The target is ureidoglycolate hydrolase.

Target sequence: MIRRQHIAAHSLSPAAYAPYGDVLMAMSYGQPGRPANQGTARRFDHLAGIENLRPGRAALNVSVFRCSPAPSFPFPLALLERHPGSTQAFVPMNAHRYLVVVALGGDRPDLATLAAFVARGAQGITYRPGVWHHPMIALDAETDFVCLAWEDGSPGDCDVVELAEGERVTVELPP

Starting binder sequence: MKNVKLKDVKELDVTPDGWQRYEVVYEAEEYGLVVSVELDYPASKVTKEDALKDIKEFVEELQE

This is the structural model for those sequences.
Amino acid sequence: MIRRQHIAAHSLSPAAYAPYGDVLMAMSYGQPGRPANQGTARRFDHLAGIENLRPGRAALNVSVFRCSPAPSFPFPLALLERHPGSTQAFVPMNAHRYLVVVALGGDRPDLATLAAFVARGAQGITYRPGVWHHPMIALDAETDFVCLAWEDGSPGDCDVVELAEGERVTVELPP
Amino acid sequence: MKNVKLKDVKELDVTPDGWQRYEVVYEAEEYGLVVSVELDYPASKVTKEDALKDIKEFVEELQE
């Protein structure tokens, strides 16, 4: 049977994203925040854990990913990756919006859980350890992200799965 | 994945390049998720009846 398969990206929300990770934003879970800086700020604490599943081996890497924008849509997904030993956090530095593609699973992604989210520049995200994801996709322009992950520099830092021809899916942006 | 159940199929518009679109909603009970995917079929080659049959098979195959 000849068919095309794709998923539409949805606006990122903490509730919809919860199976895959946390959203780093003011009022992620509806909380009002706490006063800080003698009244000129509000702080929103404990939005995510940054787990290290290889204590004594991995070190925290704070890095910047400079991402080229996706060339066109619908965007073809050819691979997914995961970091089984660490949470990975991405905090946009200069994004208007960006695209997050995630799936659950074990040694391979469960493509039935594949989901796509459009995030705003005021929203960072994490992937829980082992969550399958596409590398970060910038949308409008070259975009820098702060990335935090526990790494030891070995191949065990990242698993990659190429999607077979029959598994390939495209992502559409919302109208 | 285990215990995937088809919940809804919604016929959408035909794309400018001639593909009949379907929104397919299923429940992935192992994860407690309701998931949506789009499956498109060439309208000139695939009938609605055959597309709906393929959609049911697609969801069944997710239960590997």
């Amino acid at each position: 049977m000849i068919r095309r398969q794709h998923i539409a990206a949805h606006s990122l929300s903490p509730a919809a994203y919860a199976p895959y990770g946390d959203v780093l934003m003011a009022m992620s879970y509806g909380q009002p925040g706490r006063p800080a800086n003698q009244g000129t700020a509000r702080r929103f604490d404990h939005l995510a854990g940054i787990e290290n599943l290889r204590p004594g081996r991995a070190a925290l890497n704070v890095s910047v990913f400079r991402c080229s924008p996706a060339p066109s849509f619908p965007f073809p997904l050819a691979l997914l990756e995961r970091h089984p030993g660490s949470t990975q956090a991405f905090v946009p530095m200069n994004a208007h919006r960006y695209l997050v593609v995630v799936a659950l699973g074990g040694d391979r992604p469960d493509l039935a859980t594949l989901a796509a989210f459009v995030a705003r520049g005021a929203q960072g995200i994490t992937y829980r350890p082992g969550v399958w994801h596409h590398p970060m996709i910038a949308l409008d322009a070259e975009t820098d992200f702060v990335c935090l992950a526990w790494e030891d520099g070995s191949p065990g830092d990242c698993d990659v799965v190429e999607l077979a021809e029959g598994e390939r899916v495209t992502v559409e942006l919302p109208p | 994945m285990k215990n995937v159940k088809l919940k809804d199929v919604k016929e959408l518009d035909v794309t400018p390049d001639g593909w009949q679109r379907y929104e397919v909603v299923y429940e992935a009970e192992e994860y407690g998720l309701v998931v949506s995917v789009e499956l498109d079929y060439p309208a000139s080659k695939v009938t609605k009846e055959d597309a709906l049959k393929d959609i049911k098979e697609f969801v069944e195959e997710l239960q590997e």

All structures and effects described here come from computational prediction, and no binding has been measured.

## Mutant 1: M1V and L62W

The M1V/L62W mutant is predicted to bind about as well as the starting binder, which remains the working design. Binder Met1, in a loop, lies against target Asp110 and Ala112, and the shorter valine reaches only Asp110. In the binder's helix, Trp62 keeps the leucine's contact with target Ala112 and adds Leu111. The loss and gain may offset each other, or neither may matter much.

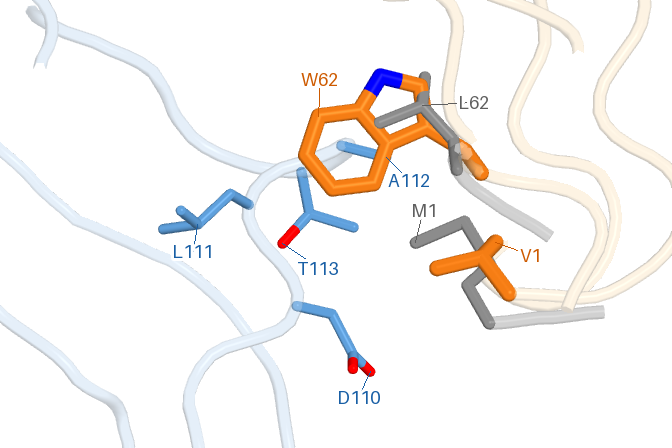
M1V and L62W near target Asp110, Leu111, Ala112 and Thr113, with old side chains in gray, new ones in orange and target residues in blue. In every panel, a dashed line is a polar contact in that particular model; the text counts only contacts that most of the models share.

## Mutant 2: L39E and Y41Q

It seems from the prediction that L39E/Y41Q binds less strongly than the working design. Both positions are on binder strand 3, where Leu39 rests on target Gln5 and Tyr41 on target Met1 and Arg3. The mutant cannot be placed reliably, so its contacts are unknown. Polar, flexible side chains plausibly cover this surface less well, although neither mutation is tested alone.

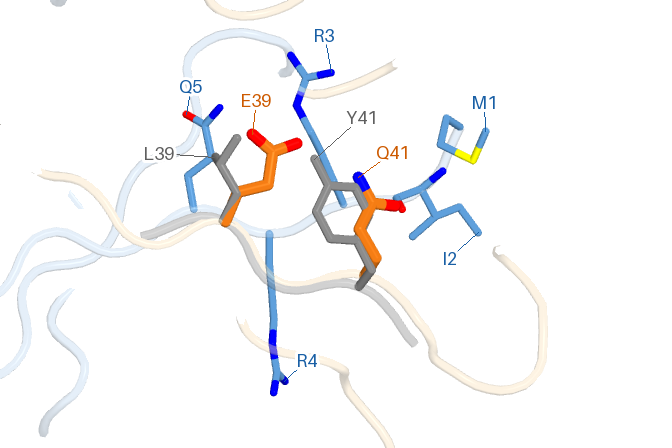
L39E and Y41Q beside the target segment from Met1 to Gln5.

## Mutant 3: V37I and F58N

With V37I and F58N, predicted binding goes down. Binder Val37, on strand 3, touches target Gln5, while Phe58 reaches from the helix to target Arg3 and Gln5. No dependable arrangement emerges for the mutant. Exchanging an aromatic ring for a small amide is the more drastic change and the likelier cause, but the extra bulk of isoleucine cannot be excluded.

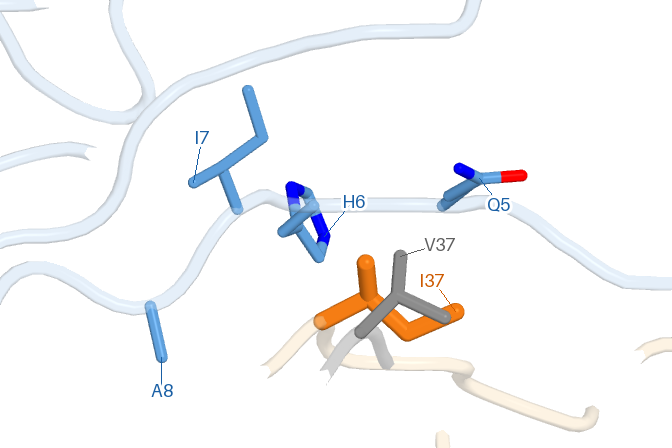
V37I with target Gln5, His6, Ile7 and Ala8.

## Mutant 4: D54P and F58L

Mutant D54P/F58L registers a drop in computed affinity. In the working design's helix, Asp54 touches target Met1 and forms a salt bridge with Arg3, and Phe58 covers target Arg3 and Gln5. How the mutant docks is uncertain. Proline removes the charge and tends to disrupt helices, while leucine offers less surface than phenylalanine, so either could contribute.

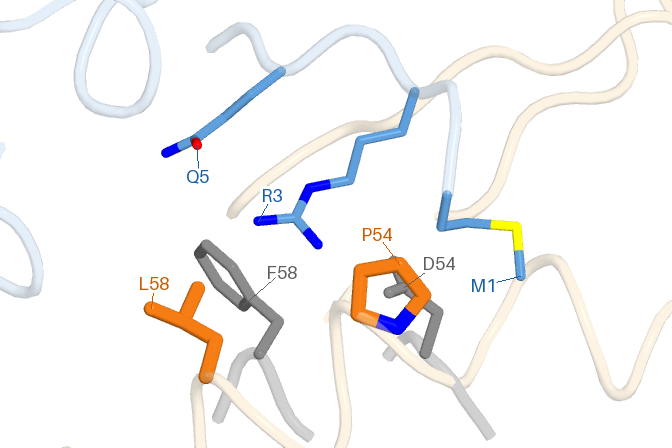
D54P and F58L, laid onto the earlier design's pose, with target Met1, Arg3 and Gln5.

## Mutant 5: Y41F and P42I

The Y41F/P42I mutant is expected to bind worse than the working design. On binder strand 3, Tyr41 meets target Met1 and Arg3, and Pro42 sits against target Ile2. The mutations remove a hydroxyl group and a backbone-constraining ring, and the resulting complex is too uncertain to interpret. One possibility is that proline shapes this part of the strand to fit the start of the target chain.

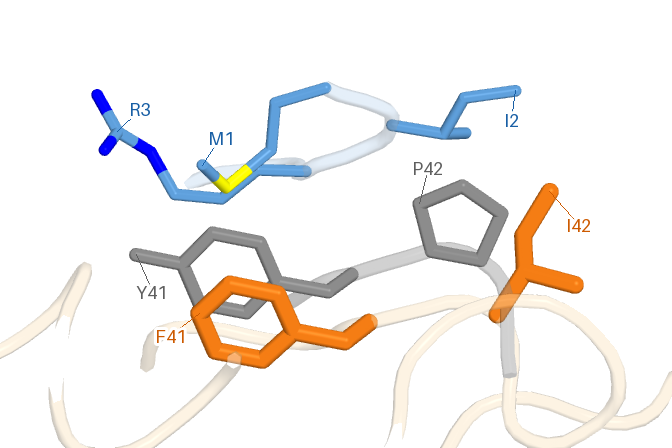
Y41F and P42I next to target Met1, Ile2 and Arg3.

## Mutant 6: M1L and D17E

As modelled, M1L/D17E appears to bind about as strongly as the working design. Both mutations fall in binder loops. Leu1 retains the methionine's contact with target Ala112 but not Asp110. Glu17 loses the salt bridge that aspartate makes with target Arg4, despite carrying the same charge. These loop contacts therefore look dispensable, and neither mutation is kept.

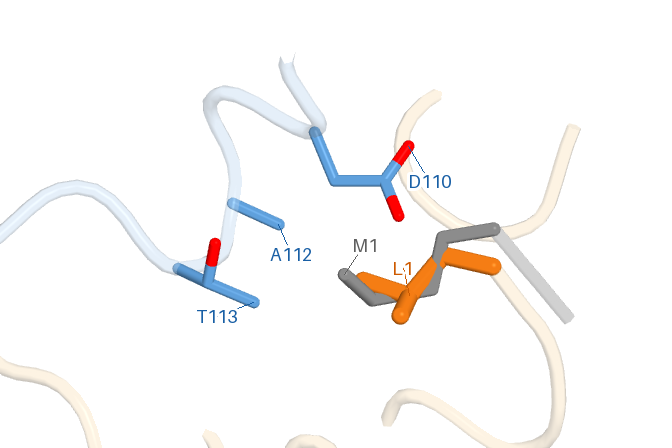
M1L near target Asp110, Ala112 and Thr113.

## Mutant 7: D40E and F58W

With D40E and F58W, predicted binding stays put. On binder strand 3, Glu40 preserves the aspartate's backbone hydrogen bond and salt bridge to target Arg4, and adds packing against Arg4 and His6 and a hydrogen bond to His6. In the helix, Trp58 keeps target Arg3 but gives up Gln5. Binder Glu38 also ceases to lie near target Glu172. These changes bring no net benefit, and the working design stands.

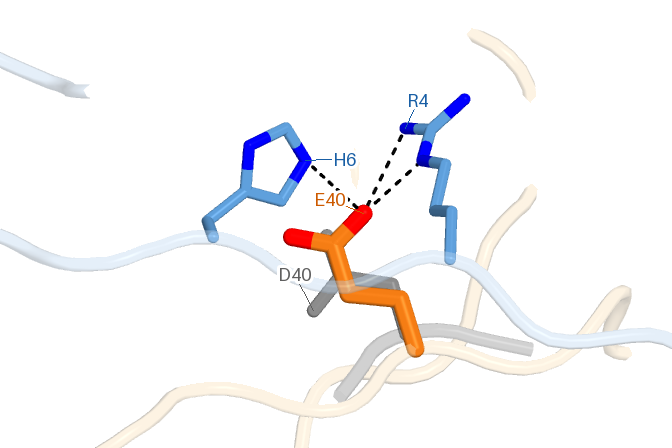
D40E with target Arg4 and His6.

## Mutant 8: M1H and W19D

Computed affinity is flat for M1H/W19D. Binder His1 loses the loop's contacts with target Asp110 and Ala112. On strand 2, Trp19 spreads across target Ile2, Arg3 and Arg4, whereas Asp19 forms only a salt bridge with Arg4. Binder Asp17 and Asp40 lose their own bridges to that arginine, suggesting that the acids compete for it, and binder Glu30 approaches the like-charged target Asp110. The contacts do not explain why these losses cost so little.

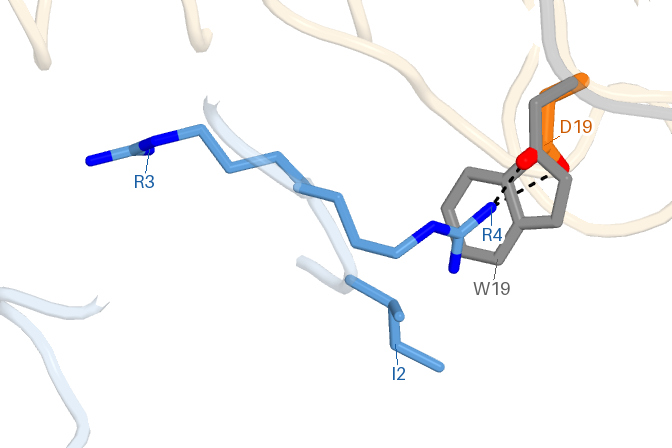
W19D beside target Ile2, Arg3 and Arg4.

## Mutant 9: Y41W and V46W

The Y41W/V46W mutant is predicted to bind about as well as the working design. Trp41, on binder strand 3, holds target Arg3 but leaves Met1, and loop position 46 switches from target Met1 to Ile2. Binder Asp40 gains packing against target Arg4, and binder Glu61 a salt bridge with target Arg3. The larger rings seem to be accommodated without advantage and are not retained.

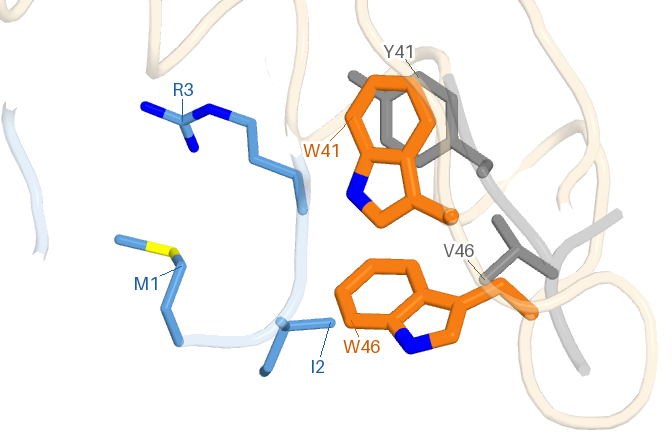
Y41W and V46W around target Met1, Ile2 and Arg3.

## Mutant 10: E38Q and F58L

The prediction suggests that E38Q/F58L binds less strongly than the working design. Binder Glu38, on strand 3, lies against target His6 and pairs with its backbone, but sits near the negative charge of target Glu172. Binder Phe58 contacts target Arg3 and Gln5. The mutant has no trustworthy placement. Since glutamine should relieve the repulsion, suspicion falls on F58L, which mutant 4 also carries.

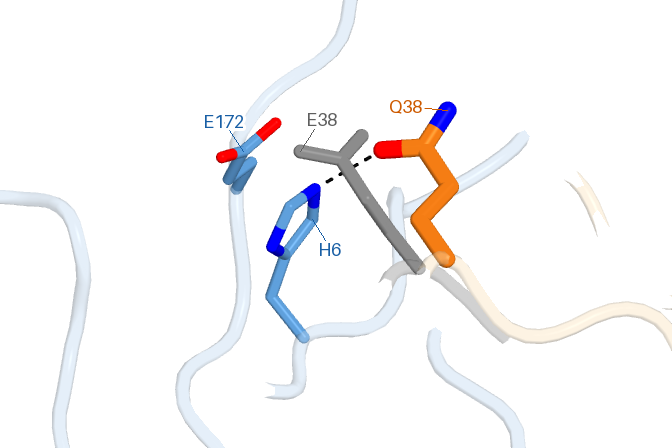
E38Q with target His6 and Glu172.

## Mutant 11: E38L and S44D

With E38L and S44D, predicted binding goes up sharply, and this mutant becomes the working design. Leu38 keeps strand 3's backbone hydrogen bond and packing with target His6 while removing the negative charge beside target Glu172. Binder Arg21 now forms a salt bridge with Glu172, though it also nears target Arg4, and binder Asp40 settles against Arg4.

Loop position 44 makes no lasting target contact as serine or aspartate. The gain thus probably comes from replacing repulsion with attraction around Glu172, although E38L is not isolated. Glutamine also removes that charge in mutant 10, so either F58L masks the benefit there or leucine's nonpolar character matters too.

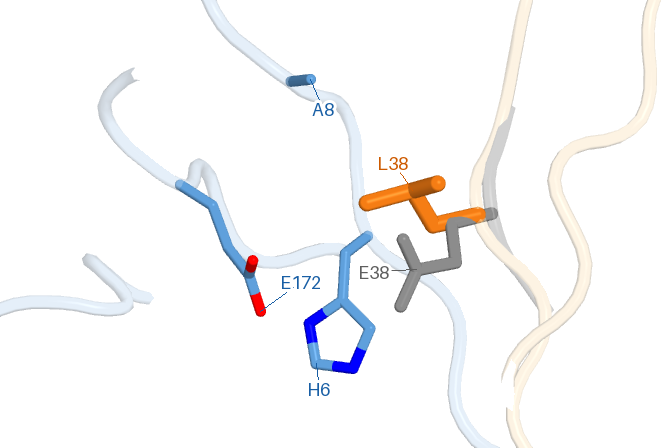
E38L with target His6, Ala8 and Glu172.

## Mutant 12: E11I and D50E

Mutant E11I/D50E shows essentially unchanged computed affinity relative to the new working design. Position 11, on binder strand 1, has no persistent target contact with either side chain. Helix position 50 only grazes target Met1, whether as aspartate or glutamate. The result fits their peripheral locations, and neither mutation is carried forward.

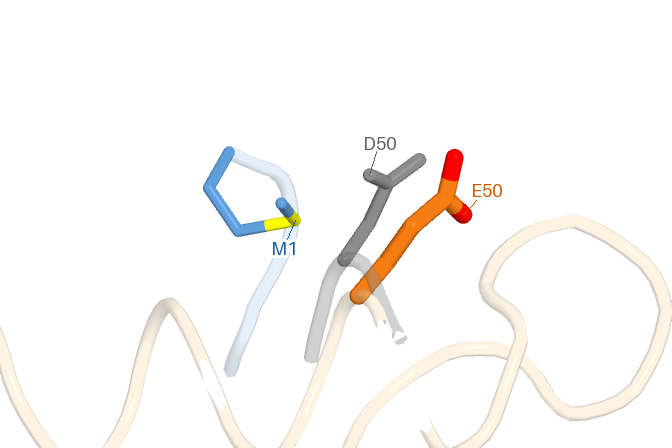
D50E near target Met1.

## Mutant 13: R21M and L39N

The R21M/L39N mutant is expected to bind far worse than the working design. On binder strand 2, Met21 loses the arginine's salt bridge to target Glu172, along with its unfavorable proximity to Arg4. On strand 3, Asn39 still touches target Arg3 but replaces leucine's packing against Gln5 with a hydrogen bond. New contacts from binder Val37 to target Ile7 and binder Asp40 to target His6 do not compensate. The lost bridge, the lost nonpolar surface or both may be responsible.

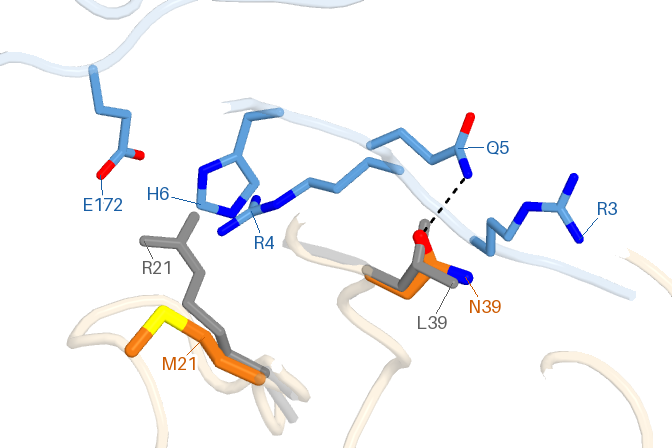
R21M and L39N among target Arg3, Arg4, Gln5, His6 and Glu172.

## Mutant 14: L33Y and S36A

As modelled, L33Y/S36A seems to bind much less strongly than the working design. On binder strand 3, Leu33 nestles against target Pro19 and Thr113, while Ser36 only brushes target Ile7 and His10. The mutant yields no reliable complex. Given the serine's marginal role, the likelier explanation is that tyrosine is too large or too polar for the space leucine occupies.

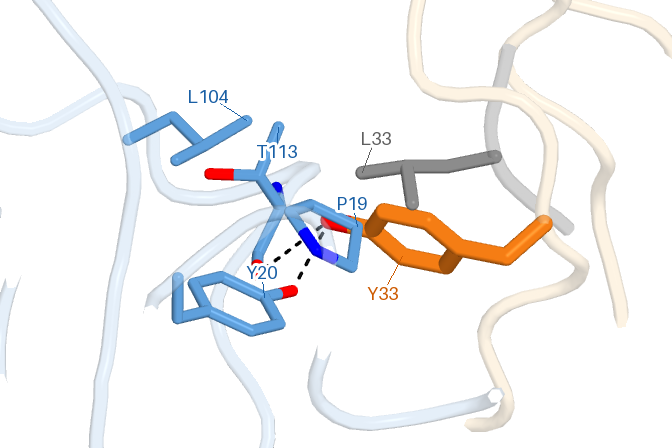
L33Y with target Pro19, Tyr20, Leu104 and Thr113.

## Mutant 15: Y26W and S36N

With Y26W and S36N, predicted binding falls. Trp26, on binder strand 2, reproduces the tyrosine's packing against target Ala112 and its hydrogen bond to that residue's backbone. Asn36, on strand 3, makes fuller contact with target His10 than serine does. These contacts do not account for the decline.

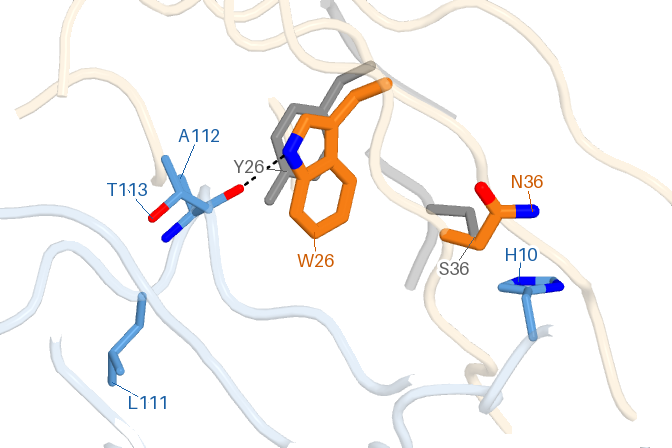
Y26W and S36N with target His10, Leu111, Ala112 and Thr113.

## Mutant 16: M1D and L39H

Computed affinity is down for M1D/L39H. Binder Asp1 loses the loop's packing against target Asp110 and Ala112, although neighboring Lys2 gains a salt bridge to Asp110. On strand 3, His39 keeps contact with target Arg3 and Gln5 and adds a hydrogen bond to Gln5. Binder Val37 loses Gln5, while binder Leu38 gains target Ala8. Because earlier replacements of Met1 appear tolerated, L39H is the stronger suspect, in line with the other polar substitutions at position 39.

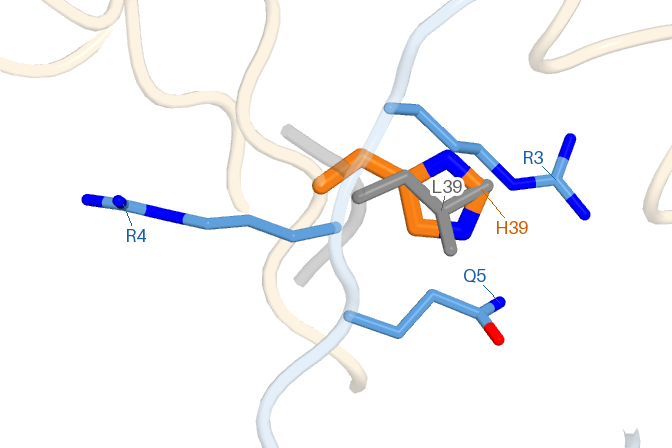
L39H beside target Arg3, Arg4 and Gln5.

## Mutant 17: P42I and D50E

The P42I/D50E mutant is predicted to bind far worse than the working design. On binder strand 3, Ile42 loses the proline's contact with target Ile2, and Val37 comes away from target Gln5. Helix position 50 loses its faint contact with target Met1. D50E appears harmless in mutant 12, whereas P42I also accompanies the decline in mutant 5. This points to the proline, perhaps for its backbone geometry as much as its packing.

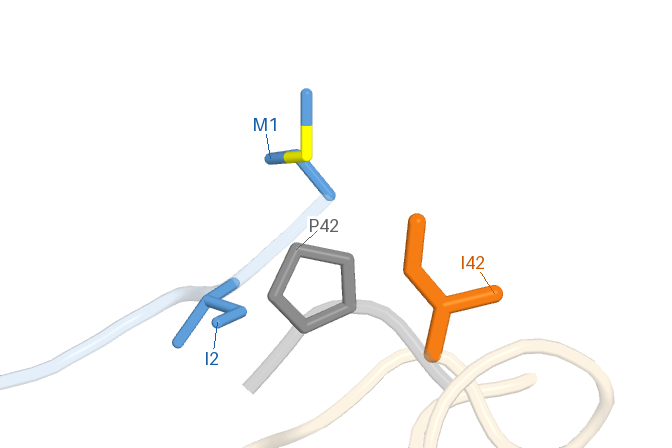
P42I next to target Met1 and Ile2.

## Mutant 18: A28I and K45E

It seems from the prediction that A28I/K45E binds more strongly than the working design, and both mutations are carried forward. Ala28, on binder strand 2, makes no stable target contact, but the larger isoleucine reaches target Ala112 and Thr113. Loop residue Glu45 just skims target Ile2, where lysine has no regular contact. Elsewhere, binder Lys2 gains packing and a salt bridge with target Asp110, binder Ser36 hydrogen-bonds to target His10, and binder Met1 leaves Ala112. Added nonpolar packing from a strand-favoring residue is the simplest explanation, though the charge reversal may contribute.

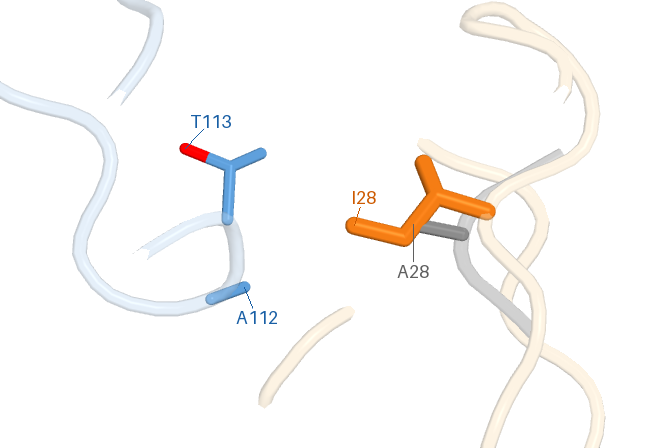
A28I with target Ala112 and Thr113.

## Mutant 19: Y31W and F58L

Mutant Y31W/F58L registers lower computed affinity than the working design. In a binder loop, Trp31 retains the tyrosine's packing against target Leu104 and Thr113 but loses its hydrogen bond to Asp110. In the helix, Leu58 touches target Arg3, whereas Phe58 in this design rests on Gln5. Binder Lys2 and Leu39 lose packing against target Asp110 and Arg3, respectively, and binder Leu38 gains target Glu172. Either mutation could be responsible, although every mutant containing F58L is predicted to bind worse.

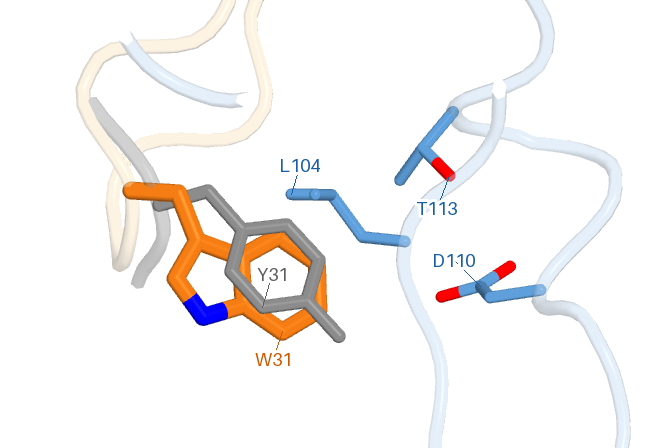
Y31W with target Leu104, Asp110 and Thr113.

## The final design and what the predictions favor

The best design overall is mutant 18, which carries A28I, E38L, S44D and K45E and is predicted to bind far better than the starting binder.

Final sequence: MKNVKLKDVKELDVTPDGWQRYEVVYEIEEYGLVVSVLLDYPADEVTKEDALKDIKEFVEELQE

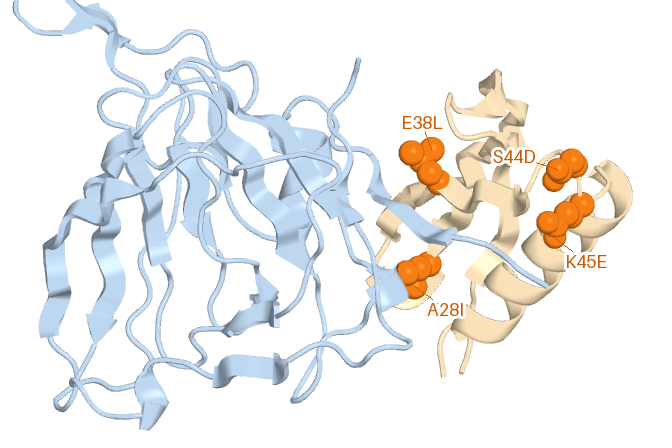
The whole final complex, with the target in pale blue, the binder in pale orange and side chains that differ from the start as orange spheres.

The predictions favor a binder whose strand 3 pairs with the target's N-terminal strand, through backbone hydrogen bonds from positions 38 and 40 to target His6 and Arg4. Along this strand they favor leucine at 38 and 39, an acid at 40, an aromatic ring such as tyrosine or tryptophan at 41, and proline at 42. An aromatic residue at helix position 58 appears to support the same region. Near target Glu172, the preferred arrangement is a nonpolar side chain at binder position 38, with Arg21 supplying the opposite charge.

A second patch surrounds target Asp110, Ala112 and Thr113. Here the predictions favor medium-sized aliphatic side chains at binder positions 28 and 33, and tyrosines at 26 and 31 that both pack and form hydrogen bonds. Binder positions 1, 17 and 19 appear more permissive.

Because all mutations are tested in pairs, these assignments remain inferences. Within that limit, the predictions argue against an acid at binder position 38, polar residues at 39, a bulky ring at 33, and loss of the proline at 42 or the aromatic ring at 58. They also give no reason to add tryptophan simply for its size, since no mutant that introduces it is predicted to bind better.